# Reshaping a nanobody against a CASTOR ACT domain

The target, a CASTOR ACT domain-containing protein: MARMTLAVHSQLYSIHSFSPDASIAAEIFQQDMFFVGKTKDELSVVVPAELNLDSLEEESNWRCIEVIGPLGFSMTGILASVSGALADADISIFAISTFDTDYILVKRDKLSKAIIALKKKNYQITEY

The starting nanobody: QVQLAESGGGLVQAGGSLRLSCAASGRTFSIYFMGWFRQAPGKERDFVAGIIVGLGLIYYADSVKGRFTITRDNYKNTLYLQMDSLKPEDTAVYYCKGQLHREGEPGMEDVWGQGTLVTVSS

Predicted starting complex, target first:
């Protein structure tokens, strides 16, 4: 029996860093998929790779693995489990947790290895 | 199916105020983002103000900072835009957008309302 379903997004994403007081470009909010994280020291934005932003730093070529399935408090620790499986395979991640689910980004050139590692841990993988 | 319905537009004199509402209806859903956009005649649709719902992060376009206030009633799933000190350049059709998480399915869904007209006369 599979633990959970994980969906691999087909598009590439970029991670951008801005100063914490930077204005957010309006086109970010127009994207179909975006994530914003803010601290006292940093404004971090995740967007589809085709969007060009004037950021202080950019890390390109990320693919997204989204946790799917029956979500709720019974699924607590899923991020720890998925990230642990990827860590065991020596794959670096960038994790995004929302109220409803987790998104795990891996570099494009590590995606095949990531999928193998997750399948070995009994996760079901689908394409999105 | 989720639907967004805007209301509260109308004709107002410069310096006046209006309050827009955006009611979300339909199936139970998780909202990541809700926001207001506007489109003046002959122009592209521009961002006005938005909320990252779970985080409570609020952002405004520079042109409306200090004059507009975005709020959300979590209980009613209703987004508001209080518009004060209105100027003729605020004249536009105002659209509500939601970015919603789909339970049991990957990705998010973008939902737009049909718009409400705001006209600011000098």
């Amino acid at each position: 029996m599979a633990r959970m379903t994980l969906a691999v997004h087909s598009q590439l994403y970029s991670i951008h860093s801005f100063s914490p007081d930077a204005s957010i470009a309006a086109e970010i909010f127009q994207q179909d998929m975006f994530f914003v994280g803010k601290t006292k020291d940093e404004l971090s934005v995740v967007v589809p790779a085709e969007l060009n932003l004037d950021s202080l730093e950019e890390e390109s070529n990320w693919r997204c693995i989204e946790v799917i399935g029956p979500l709720g408090f019974s699924m607590t620790g899923i991020l720890a489990s998925v990230s642990g499986a990827l860590a065991d395979a020596d794959i670096s991640i960038f994790a995004i947790s929302t109220f409803d689910t987790d998104y795990i980004l891996v570099k494009r050139d590590k995606l095949s290895k990531a999928i193998i590692a997750l399948k070995k841990k009994n996760y079901q993988i689908t394409e999105y | 199916q989720v639907q967004l319905a805007e209301s509260g537009g109308g004709l107002v004199q410069a310096g006046g105020s209006l309050r827009l509402s955006c009611a979300a209806s339909g199936r139970t859903f998780s909202i990541y983002f809700m926001g207001w956009f506007r489109q003046a005649p002959g122009k592209e649709r521009d961002f006005v103000a938005g909320i990252i719902v779970g985080l409570g992060l609020i952002y405004y376009a520079d042109s409306v900072k200090g004059r507009f206030t975005i709020t959300r009633d979590n209980y009613k799933n209703t987004l508001y835009l209080q518009m004060d000190s209105l100027k003729p350049e605020d004249t536009a059709v105002y659209y509500c957008k939601g970015q919603l998480h789909r339970e049991g399915e990957p990705g998010m869904e973008d939902v737009w309302g049909q718009g409400t007209l705001v006209t600011v006369s000098s």

The site spanned a helix carrying target F29, a stretch running from F34 to K38, the strand containing E66 and I68, and the loop around D100. Numbering is sequential along each chain. All structures and binding effects here were predicted by computer, and none was measured. Each step was built on the incumbent, the best design up to that point.

## Across the three binding loops

Adding G54N and E105K was predicted to tighten binding, and both swaps were kept. The new asparagine only grazed target F99, while position 105 stayed marginally in touch with target E66 and I68. Replacing an acid near E66 may have eased repulsion, but neither swap was tested alone.

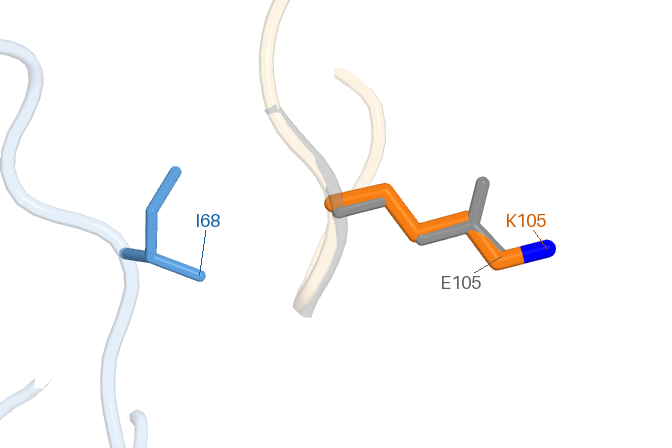
E105K beside target I68, with the old side chain in gray, the new one in orange and the target in blue. Throughout, dashed lines are the polar contacts of just the one model drawn; the text counts only contacts that most of the models share.

As a variant of the incumbent, Y32W with L57F and H101N was a far weaker predicted binder. Y32 had packed against target F34, F35 and T98 and hydrogen-bonded to the V36 backbone; L57 had met target K38, and H101 target D100 and T101. The variant could not be placed reliably, leaving the cause open.

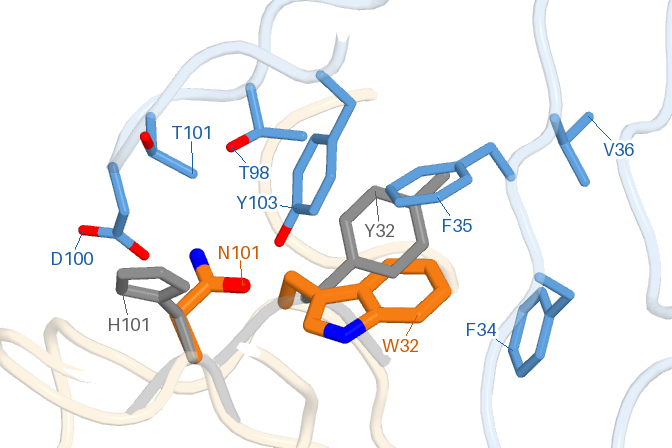
H101N and Y32W, overlaid on the earlier pose, with target F34, F35, V36, T98 and D100.

In simulations, the S30T, F33G and L57E variant was predicted to bind much less favorably. Its pose was uncertain too. Glycine removed a ring that had rested on target F29 and F34, a plausible cost, though the swaps also altered S30, which had bonded to target D100, and the leucine against target K38.

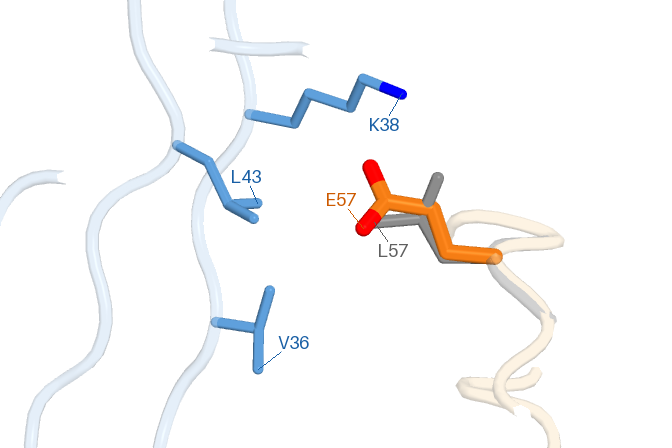
L57E, overlaid on the earlier pose, with target V36, K38 and L43.

Modelled with the target, F33M with P106G seemed a much weaker binder and found no convincing position. Both swaps traded a ring for flexibility, perhaps loosening F33's aromatic patch and the proline's seat on target A7, I68 and Y128.

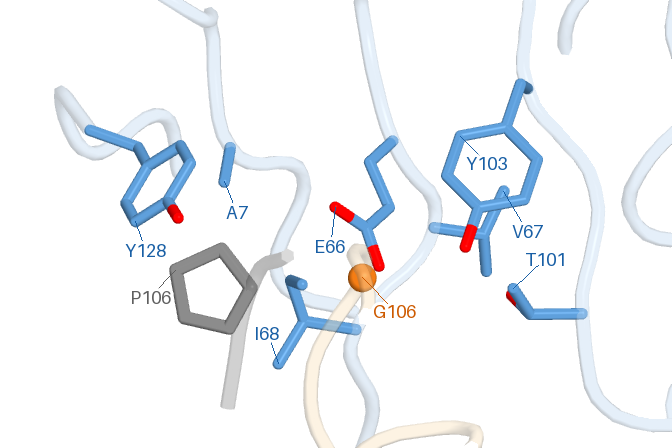
P106G, overlaid on the earlier pose, with target A7, E66, I68 and Y128.

Introducing Y59L, G107R and M108F was expected to weaken binding greatly. Y59 had packed on target I24 and F29, G107 had bonded through its backbone to target E66, and M108 had leaned on target F35. With no dependable pose, the loss could not be assigned.

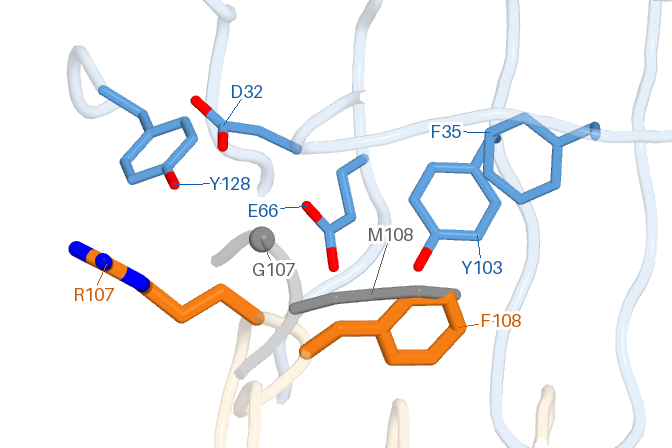
G107R and M108F, overlaid on the earlier pose, with target D32, F35, E66 and Y128.

## The packing surfaces of CDR2 and CDR3

Y59W with H101T made a weaker predicted binder than the incumbent. Tryptophan may have been too large for the space by target I24 and F29, or threonine a poor substitute beside target D100, but the pose was too doubtful to tell.

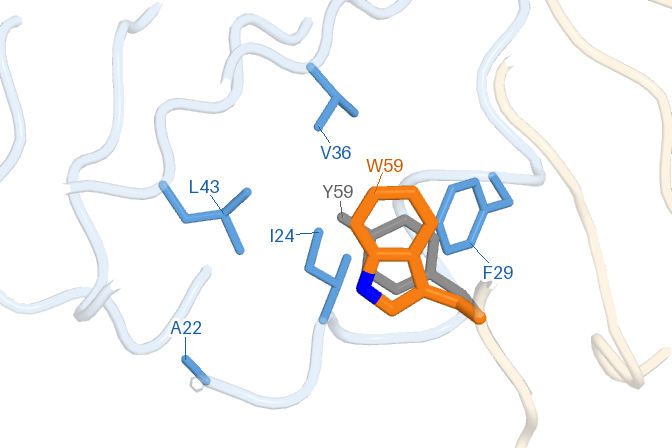
Y59W with target I24, F29, V36 and L43.

P106I alone was computed to bind less favorably, and its placement was unreliable. Isoleucine is also hydrophobic, so proline's value against target A7, I68 and Y128 probably involved its compact shape or its restraint of the backbone.

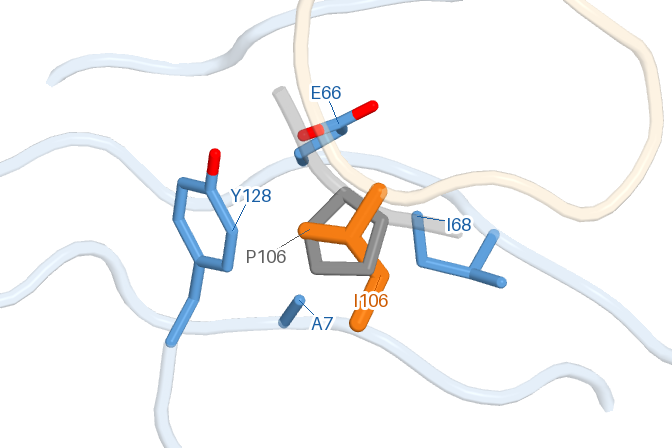
P106I with target A7, E66, I68 and Y128.

The I52V, N54D and G104P variant appeared far weaker when modelled. It shortened a side chain that had packed on target F34 and V36, put a charge near target F99 and stiffened the loop beside target I68. No trustworthy pose emerged to separate these effects.

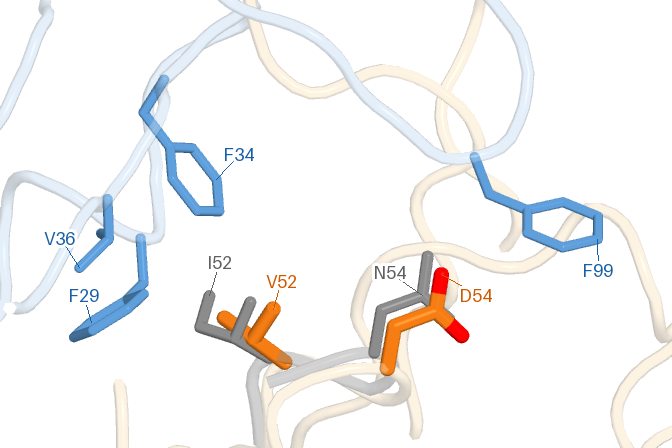
I52V and N54D, overlaid on the earlier pose, with target F29, F34, V36 and F99.

Y59F was predicted to make binding much tighter, and it joined the incumbent. The ring kept target I24 and F29 and now also packed on V36 and L43. Losing the hydroxyl probably let it settle into this nonpolar pocket, avoiding the cost of burying a polar group. The earlier leucine and tryptophan variants were consistent with a need for this ring size, though both carried other swaps.

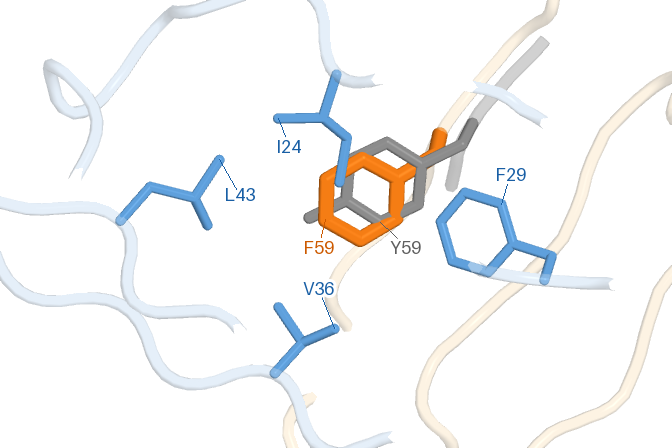
Y59F with target I24, F29, V36 and L43.

## CDR3 along the target's strands

H101S, R102H and D110A together gave a stronger predicted binder and were carried forward. H101, by then hydrogen-bonded to target T98 and Y103, gave way to a serine that only brushed target L71 and Y103. Position 102 exchanged a faint contact with target Y128 for one with L71. Alanine removed a negative charge close to target D32, and binder Q99 now packed on that residue. Relieved repulsion was a plausible explanation, although D110A was never isolated.

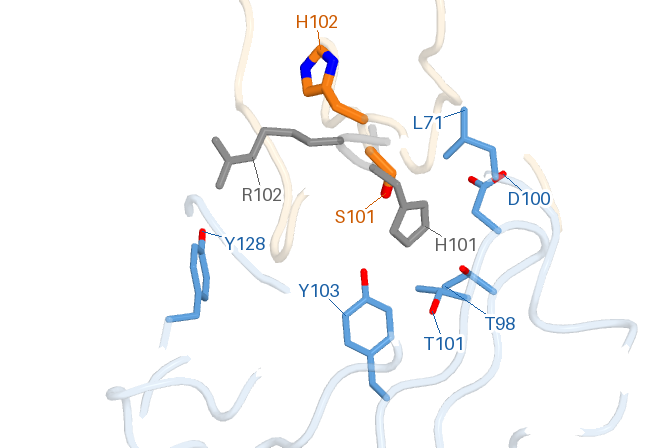
H101S and R102H with target L71, T98, D100, Y103 and Y128.

Simulated in the complex, the L57W, K105D and P106Y variant was predicted to bind far less favorably. Tryptophan added target V36 and G37 to its contacts, and tyrosine added target T126 and a backbone bond to Y128. However, binder I52 and F59 both lost V36, and an acid returned near target E66. The larger rings may have gained contacts by displacing better ones.

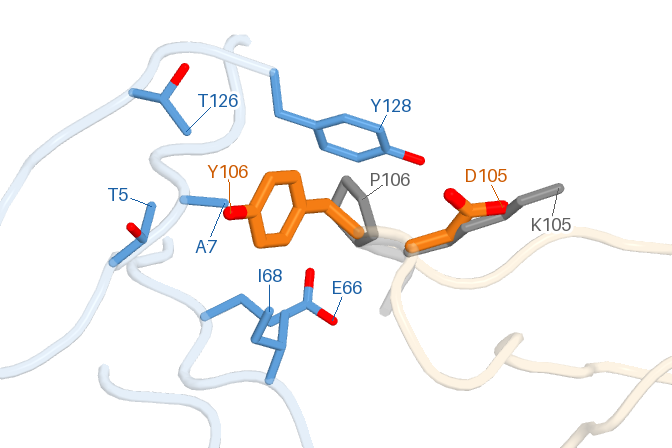
P106Y and K105D with target A7, E66, I68, T126 and Y128.

The modelled Q99H and G107L variant also looked much weaker. Histidine shifted a hydrogen bond from the backbone of target D32 to that of Q31. Leucine kept the E66 bond and reached target H9 and Y128. Meanwhile binder F59 lost target V36, and binder G104 its backbone pairing with target G69, suggesting that the fit had been disturbed.

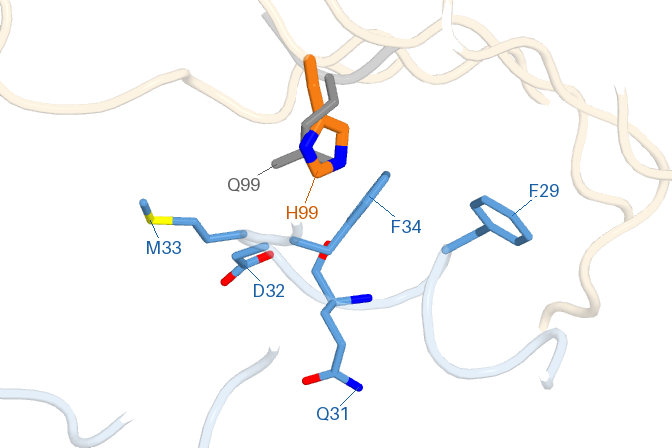
Q99H with target F29, Q31, D32, M33 and F34.

## The rim of the interface

Adding F29M and K105R to the binder was expected to weaken binding. Methionine gave up the phenylalanine's light touch on target L71, arginine stayed as peripheral as lysine, and binder G104 lost its bond to target G69. These small changes did not clearly explain the result.

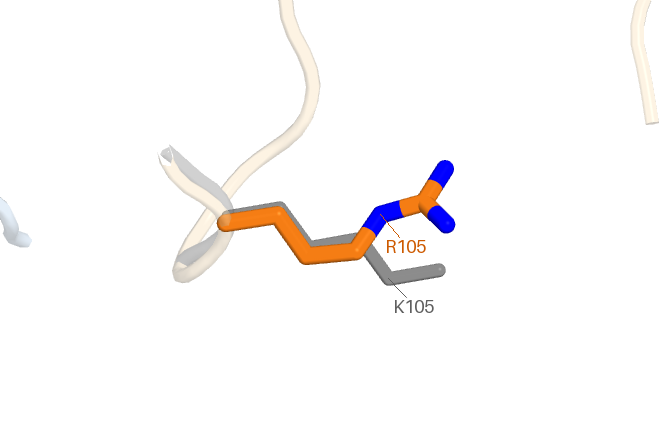
K105R, with no target residue near enough to be drawn.

L55F was predicted to bind about as well as the incumbent and was not kept. Leucine had only skimmed target V36 and G37, and phenylalanine made no lasting contact. The G104 bond disappeared here too, so losing it was not necessarily costly.

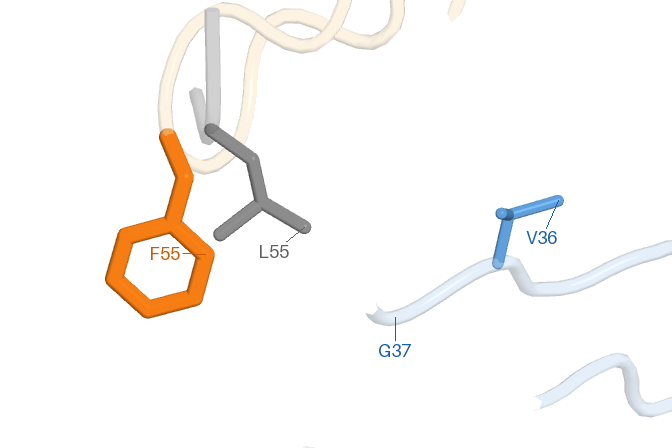
L55F with target V36 and G37.

In simulations, R27H, L55F and E103R together were predicted to bind more favorably, and all were kept. H27 hydrogen-bonded to target D100, where arginine had held no stable contact, while F55 just grazed target V36. E103 had packed on target P70 and L71; R103 bonded to the backbones of target P70 and F73 and packed on L71, M75, D100 and T101. Arginine's reach, hydrogen-bond donors and positive charge plausibly suited this acidic corner. Since L55F alone had been neutral, the gain probably came from one or both of the other swaps.

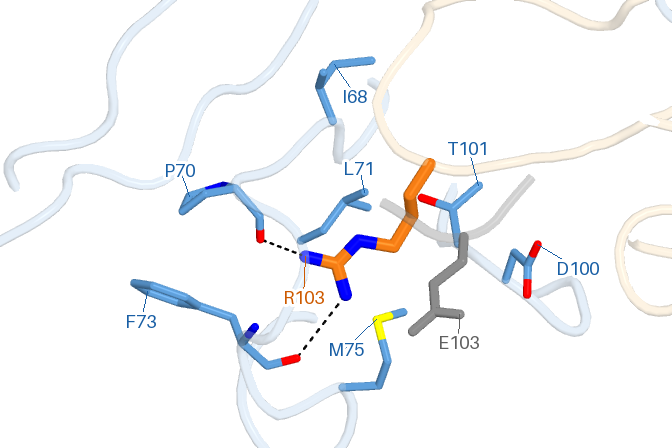
E103R, with the old binder overlaid on the new pose, beside target P70, L71, F73, M75, D100 and T101.

## What the target wants

The best design, predicted with a confident interface to bind far better than the start, was: QVQLAESGGGLVQAGGSLRLSCAASGHTFSIYFMGWFRQAPGKERDFVAGIIVNFGLIFYADSVKGRFTITRDNYKNTLYLQMDSLKPEDTAVYYCKGQLSHRGKPGMEAVWGQGTLVTVSS

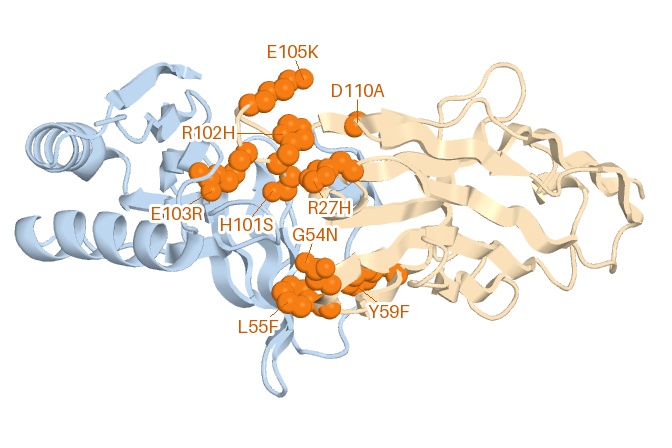
The whole complex, with the target in pale blue, the binder in pale orange and side chains changed from the start as orange spheres.

The predictions favored an aromatic core, with binder Y32, F33, F37 and F47 covering target F29, F34, F35 and their neighbors. The clearest preference was phenylalanine at binder position 59, in the pocket of target I24, F29, V36 and L43. They also favored keeping proline at 106 against target I68 and Y128.

Evidence from combined swaps supported hydrogen-bond donors at binder positions 27, 30 and 103 around target D100, retaining Q99 and G107 for their hydrogen bonds, and avoiding acids at 105 and 110, near target E66 and D32. Extra bulk at 57, 106 or 107 appeared only in weaker predicted binders, even when it added contacts.